# Substitutions in a minibinder against a recombinase family protein

The starting design is an 83-residue, four-helix minibinder that lies along a helical stretch of its target, a recombinase family protein from Streptosporangiaceae (possibly a single domain of it).

Target: MQIVYSRVSTAAHSLLRQRHILTEAGLLVCTEGVAEGFRPADGVLLFEDPATTSKIPALDRPAFGKIAAKAHPGDTLTVSELFRLCRDLVDIHAVRNWCQARGVALRVLSGPLSNFHDLAAGDATIAVIINVITAVGQFQRDIQNELTVEG

Starting design: SHHYTPEEIEIVKNFFGGKQGKELLEIIKNMHQEAKDELERKGIKSRNDRKVKKFLRLLENFLKEKDEKSLDDLVNFMTYDLQ

Predicted starting complex, target first:
């Protein structure tokens, strides 16, 4: 079964980007003539959290509890971009561990990790690759903080 | 510490030696150079210059050497210096 997790954004361009990626992957379908007429494709379950949950660990968000109740071994959990689900290294690995424990594959549709079919696969190479990409994001934040210092 | 097979080392090397890895390296290098130029204009000494340079050296060394030691050095840097 295909499970899609989305985190709703108050920024319209961010929401449209998520929906575009998911539609291009065949996980959402657009109802022609309806402004917000997106719905899950056949065989897809869609779970959404509000934008205000972005700082809550993914496993603690309301929609993730609903996913946990319905997910079975062999299912795939899909997000449009990794940082719709997780924003730090601890949270990313917590979600990987959750998926591994339940036999759920983890897939990201956009970004440098999009070529992997299952980010929850139990090999150390995926963990290293995730760590390097997270380090790039941390460097971006650290440099931005220096430029806005300060005082 | 983690033990890596030669096959695992090759997968990581091929990822970062390919298109995606080159894009990540260019992002870091450009970001570093832009920040360095702007910090110099503001008269601010960077606290992250050494971290970025060390990360780039460790990553490039891994891509050259393709061995467990160079991968361990990279992983240890990410673990202890970046948290």
């Amino acid at each position: 079964m295909q499970i899609v997790y989305s985190r709703v954004s108050t920024a319209a361009h961010s929401l449209l980007r998520q929906r575009h990626i998911l539609t291009e992957a065949g996980l959402l379908v657009c109802t022609e003539g309806v402004a917000e007429g997106f719905r899950p494709a056949d065989g897809v379950l869609l779970f959404e959290d509000p934008a205000t949950t972005s700082k809550i660990p993914a496993l603690d968000r309301p929609a993730f509890g609903k996913i946990a109740a319905k997910a079975h071994p062999g299912d795939t959990l899909t997000v449009s971009e990794l940082f719709r689900l997780c924003r730090d290294l601890v949270d990313i690995h917590a979600v990987r561990n959750w998926c591994q424990a339940r036999g759920v594959a983890l897939r990201v549709l956009s970004g440098p990790l999009s070529n992997f079919h299952d980010l929850a696969a139990g090999d150390a190479t995926i963990a290293v690759i995730i760590n390097v990409i997270t380090a790039v994001g941390q460097f971006q934040r650290d440099i931005q903080n220096e430029l806005t210092v300060e005082g | 510490s983690h033990h890596y097979t030669p096959e695992e080392i090759e997968i990581v090397k091929n990822f970062f030696g390919g298109k995606q890895g080159k894009e990540l390296l260019e992002i870091i290098k450009n970001m570093h150079q832009e920040a360095k130029d702007e910090l110099e204009r503001k008269g601010i000494k960077s606290r992250n210059d050494r971290k970025v340079k060390k990360f780039l050296r460790l990553l490039e060394n891994f891509l050259k050497e393709k061995d467990e030691k160079s991968l361990d050095d990279l992983v240890n840097f990410m673990t202890y210096d970046l948290q």

Binder helix 1 sits near target Thr125 and Val128, helix 2 runs from target Pro112 to Leu147, and helices 3 and 4 meet target Val132 and Phe139. Every structure and binding outcome here comes from computation, not experiment. Each mutant is made from, and compared with, the incumbent, the best design so far.

## Tyr4→Leu

What happens when leucine replaces this tyrosine in the binder's opening loop?

Result: Predicted binding is essentially unchanged. The residue trades target Val128 for Ala124, while binder Phe55 picks up target Ala135. The incumbent stays.

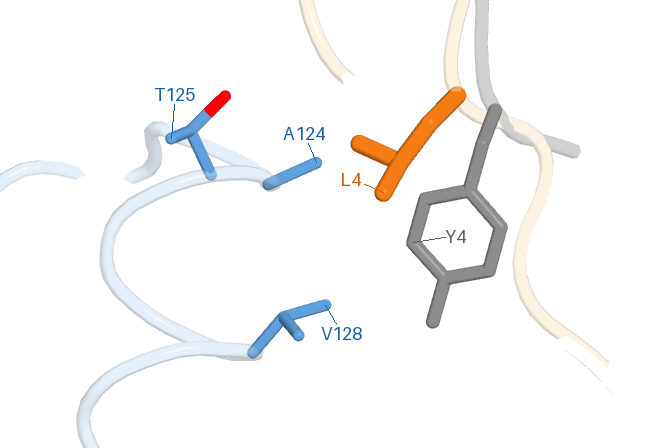
Tyr4→Leu near target Ala124, Thr125 and Val128, with the old side chain gray, the new one orange and target residues blue. These views use one predicted model apiece and draw its polar contacts as dashes; the text goes by what most predictions agree on, which may be fewer bonds.

## Ser46→Ala

Does removing this loop serine's hydroxyl matter?

Result: The mutant ranks lower and is dropped. Ser46 hydrogen-bonds to target Glu146, which alanine's side chain cannot do. That is the likely cost, though the mutant's placement is uncertain.

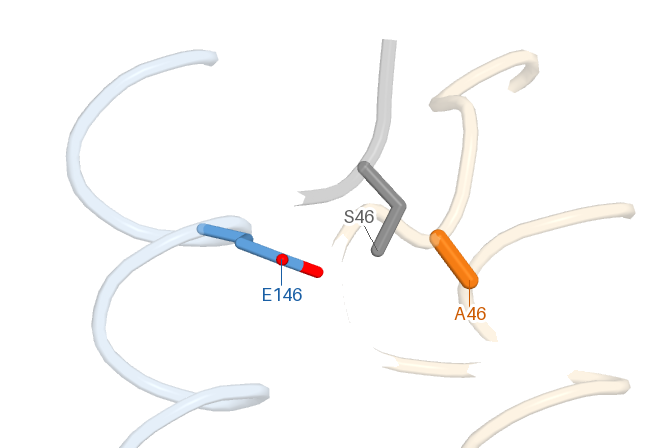
Ser46→Ala beside target Glu146.

## Leu71→Trp

What does a bulky ring do here in helix 4?

Result: The predicted effect is neutral, so leucine stays. Leu71 only grazes target Val128, and tryptophan finds no lasting partner. Binder Met78 also loses target Asn131, at no evident cost.

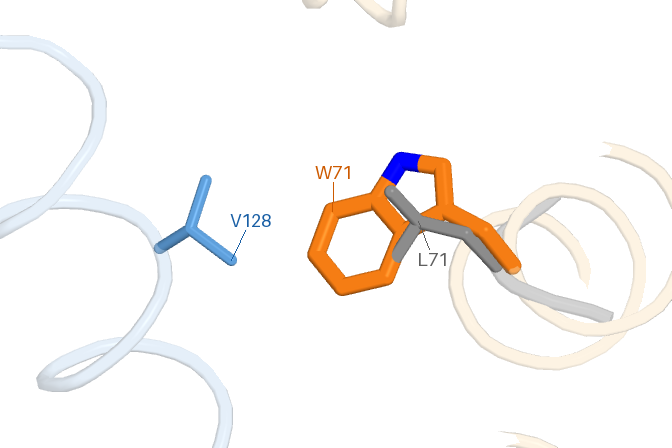
Leu71→Trp near target Val128, with the old binder laid onto the new pose.

## Met31→Gln

How does a polar amide fare at this helix 2 position?

Result: It ranks about level with the incumbent and is not kept. Both side chains rest against target Gln140, and glutamine adds a hydrogen bond to it, perhaps only repaying the cost of shedding water. Binder Phe55 again gains target Ala135.

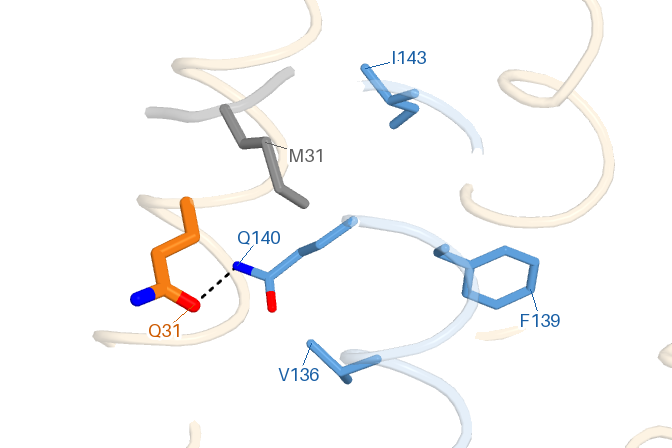
Met31→Gln among target Val136, Phe139, Gln140 and Ile143.

## Phe16→Glu

What follows when an acid replaces this helix 1 ring?

Result: The modelled interaction gets weaker, and phenylalanine stays. Phe16 lies against target Val132, a nonpolar surface that probably suits a charge poorly. The mutant cannot be placed reliably.

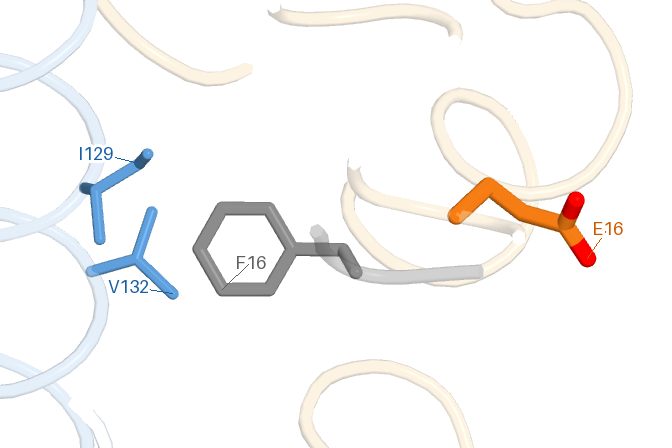
Phe16→Glu near target Ile129 and Val132, with the mutant laid onto the earlier pose.

## Glu8→Arg

What does reversing this charge in helix 1 do?

Result: The predicted effect is negative, so glutamate remains. Glu8 touches target Thr125, but the mutant's pose is unresolved and the contacts offer no clear cause.

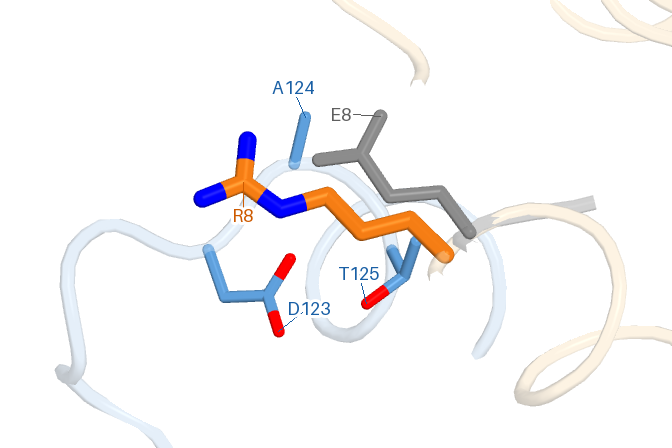
Glu8→Arg near target Asp123, Ala124 and Thr125.

## Val75→Tyr

How does tyrosine compare with this small helix 4 residue?

Result: The ranking hardly moves, and the incumbent stands. Val75 sits against target Val128. The mutant has no dependable pose, so how the ring is accommodated is unknown.

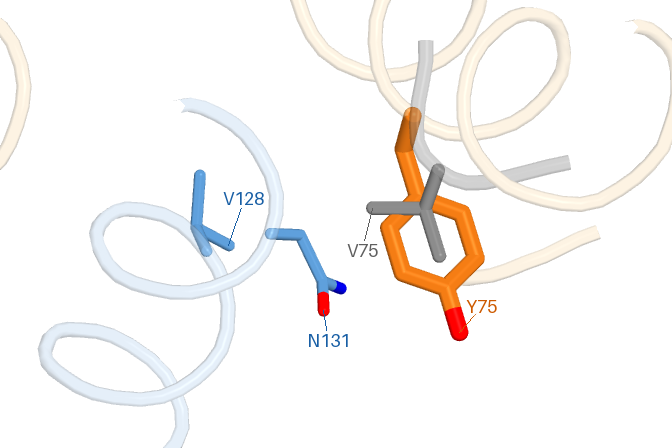
Val75→Tyr beside target Val128 and Asn131.

## Phe15→Leu

What if this helix 1 side chain shrinks but stays nonpolar?

Result: Predicted binding is reduced, and the mutant is set aside. Phe15 spans target Pro112, Phe116 and Ile129. Leucine may be too small to bridge that loop and helix, although its own contacts are uncertain.

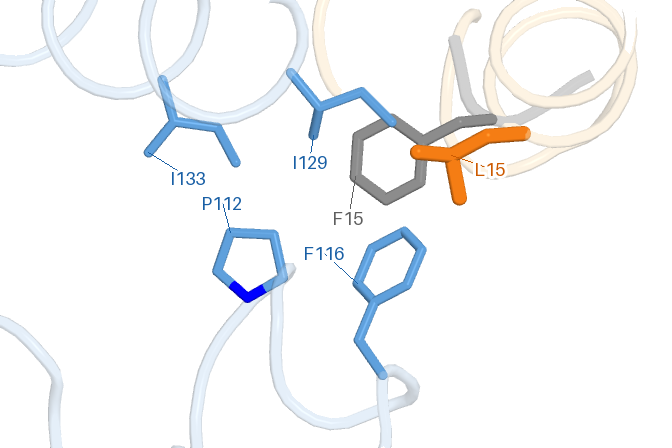
Phe15→Leu among target Pro112, Phe116, Ile129 and Ile133, with the mutant laid onto the earlier pose.

## Lys51→Met

What comes of removing this charge from helix 3?

Result: The mutant ranks higher and becomes the incumbent. Either residue only brushes target Phe139, though an uncharged chain may suit that nonpolar edge better. Binder Phe55 gains target Ala135, but it also does so in neutral mutants, so contacts alone do not explain the gain.

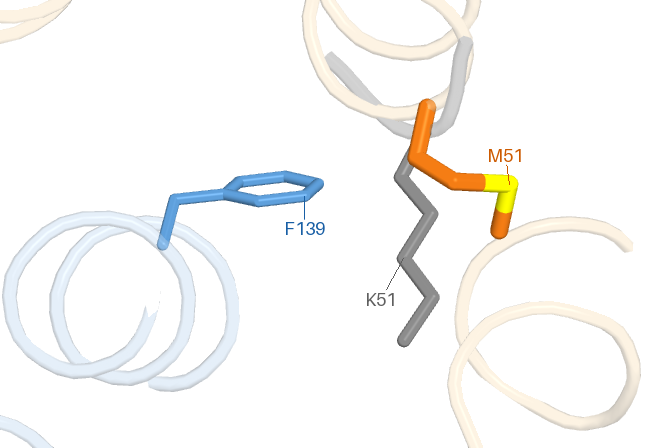
Lys51→Met beside target Phe139.

## Leu39→Ile

Does moving a side-chain branch matter here in helix 2?

Result: The modelled interaction gets much weaker, so leucine stays. Leu39 leans on target Glu146 and Leu147. Isoleucine branches nearer the backbone and may spoil that fit, but no reliable pose confirms this.

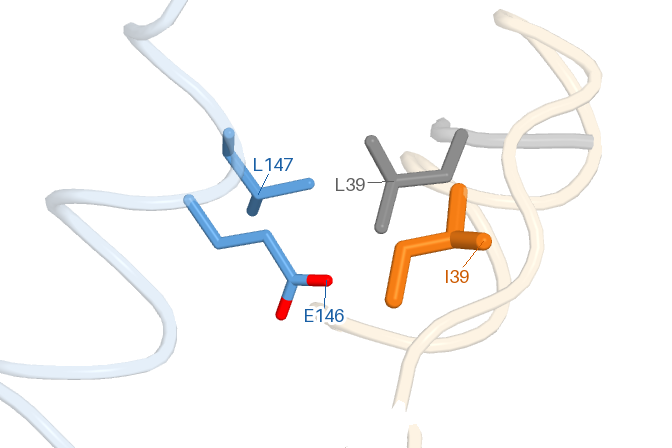
Leu39→Ile near target Glu146 and Leu147.

## Glu8→Arg with Met51 present

How does the charge reversal fare in the new incumbent?

Result: It ranks far lower and is discarded. Glu8 touches target Thr125 and lies near the similarly charged target Asp123, so arginine looks attractive on charge alone. The mutant's placement is unclear, and the loss remains unexplained.

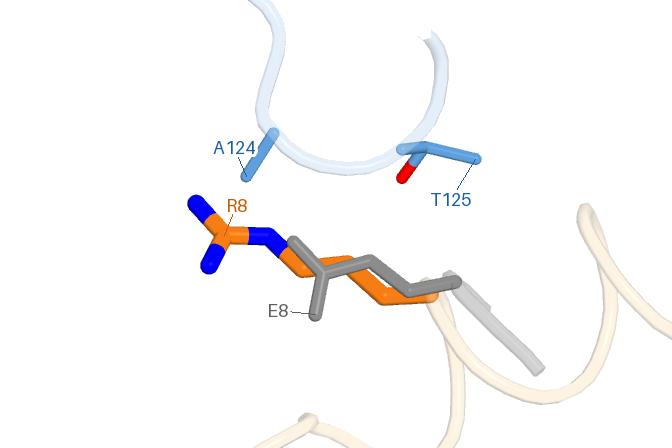
Glu8→Arg beside target Ala124 and Thr125.

## Ser46→Ala with Met51 present

What does alanine do in this loop now?

Result: Predicted binding is sharply reduced, and serine is retained. No trustworthy pose emerges, but both alanine mutants suggest that the hydrogen bond to target Glu146 matters.

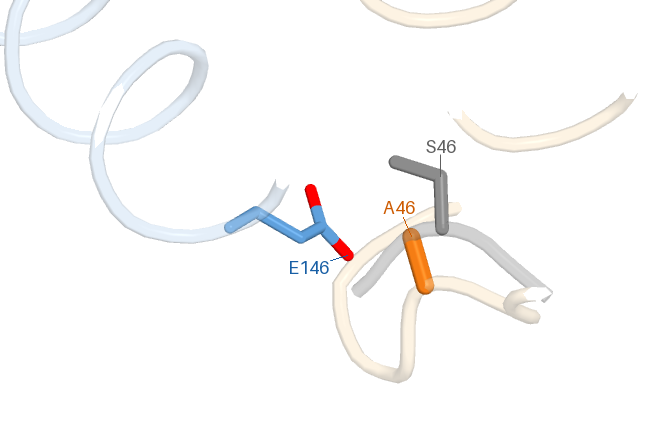
Ser46→Ala near target Glu146, with the mutant laid onto the earlier pose.

## Leu24→Asn

What if this helix 2 leucine turns polar?

Result: The predicted effect is strongly negative, and the incumbent holds. Leu24 only skims target Ile133 and Val136 at this stage, and the mutant's pose is uncertain. Such light contact explains little, but asparagine may destabilize the helix or its nonpolar surroundings.

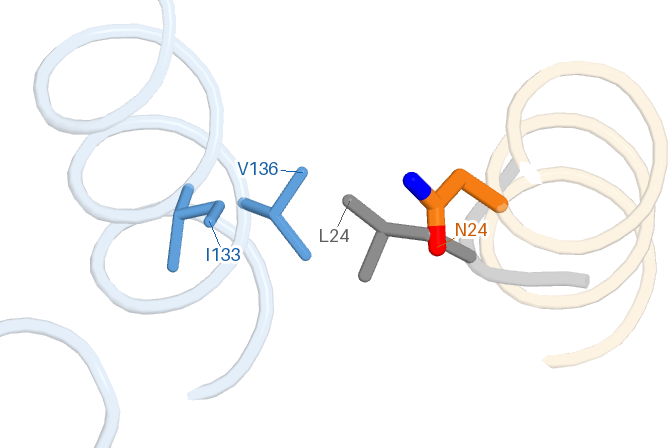
Leu24→Asn near target Ile133 and Val136, with the mutant laid onto the earlier pose.

## Ile28→Leu

How does swapping isomers play out at this helix 2 position?

Result: Predicted binding is greatly improved, making this mutant the incumbent. Leu28 keeps target Val136 and also reaches target Leu89. The pose shifts: binder Glu8 moves from target Thr125 to Val128, and binder Ile11 gains target Val128 and Ile129. Binder His2 and Tyr4 release target Ala124 and Val128, respectively. The benefit may reflect this reseating as well as leucine's reach.

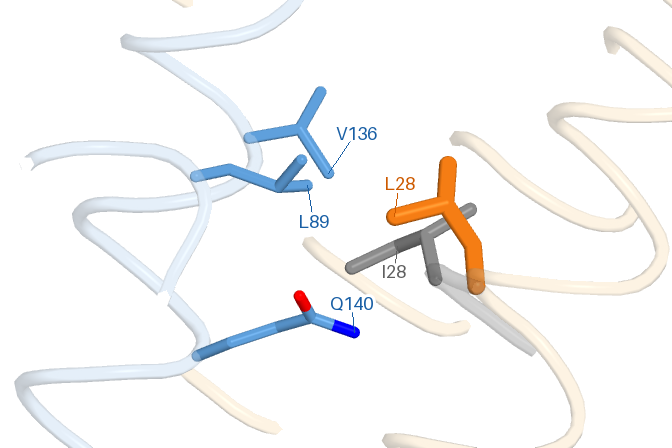
Ile28→Leu among target Leu89, Val136 and Gln140, with the old binder laid onto the new pose.

## His32→Phe

What happens when a nonpolar ring replaces this polar one in helix 2?

Result: The modelled interaction gets stronger, and the substitution is carried forward. His32 scarcely reaches target Gln140 and Ile143, whereas phenylalanine settles against them and against target Val136 and Phe139. Binder Phe77 also gains target Phe139. Fuller coverage of this largely hydrophobic patch probably accounts for the gain.

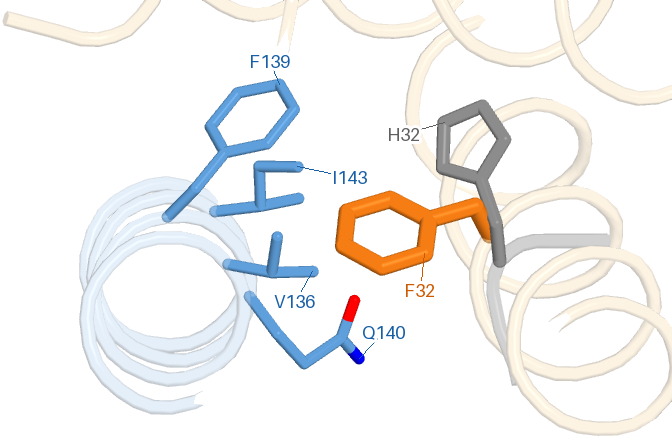
His32→Phe among target Val136, Phe139, Gln140 and Ile143.

## Leu24→Met

How does a longer, flexible nonpolar chain do at position 24?

Result: Predicted binding stays about the same, so leucine remains. Methionine keeps target Pro112 but exchanges target Ile133 for Leu89 and Leu113, while binder Gln20 gains a hydrogen bond to target Ser114. The changes appear to cancel.

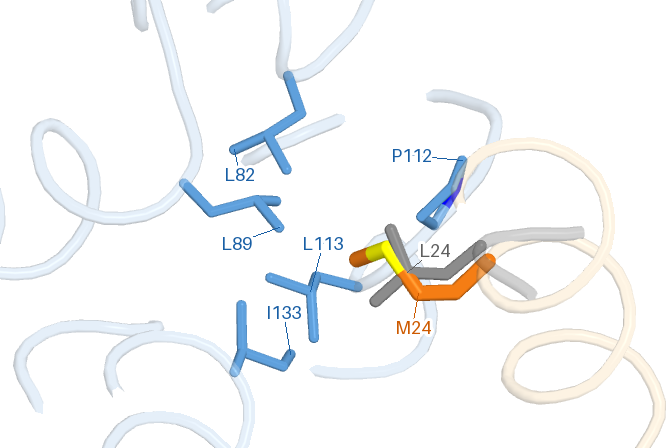
Leu24→Met among target Leu82, Leu89, Pro112, Leu113 and Ile133.

## Leu39→Met

What does an unbranched chain do at position 39?

Result: The mutant ranks roughly level and is not adopted. Leu39 now contacts target Ile143 and Leu147, and methionine keeps only the latter. Binder Val52 gains target Phe139, possibly compensating.

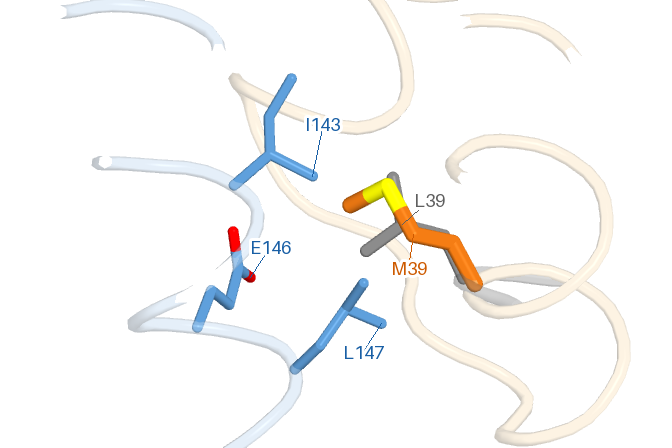
Leu39→Met near target Ile143, Glu146 and Leu147.

## Which design ranks highest?

The best design combines Lys51→Met, Ile28→Leu and His32→Phe. It ranks far above the start, and its interface is predicted with confidence.

Final design: SHHYTPEEIEIVKNFFGGKQGKELLEILKNMFQEAKDELERKGIKSRNDRMVKKFLRLLENFLKEKDEKSLDDLVNFMTYDLQ

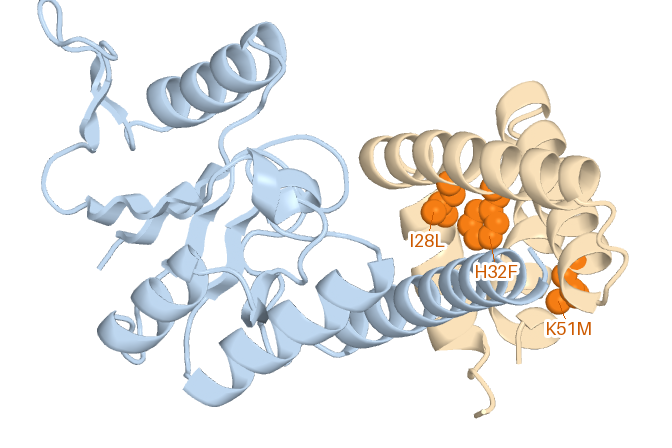
The final complex, with the target pale blue, the binder pale orange and side chains that differ from the start as orange spheres.

## What does this target want from a binder?

The predictions favor well-fitted nonpolar side chains along the target's helical face, especially around its Val136, Phe139 and Ile143. On the binder, that means leucine at 28, which also reaches target Leu89, phenylalanine at 32 and uncharged methionine at 51. They also favor keeping binder Phe15 against target Phe116 and Ile129, and binder Ser46 as a hydrogen-bond donor to target Glu146. Leucine and methionine serve about equally at binder positions 24 and 39.

The models disfavor arginine at binder position 8, leucine at 15, glutamate at 16, asparagine at 24, isoleucine at 39 and alanine at 46. An added hydrogen bond need not improve predicted binding, while side-chain shape can matter greatly, even between leucine and isoleucine.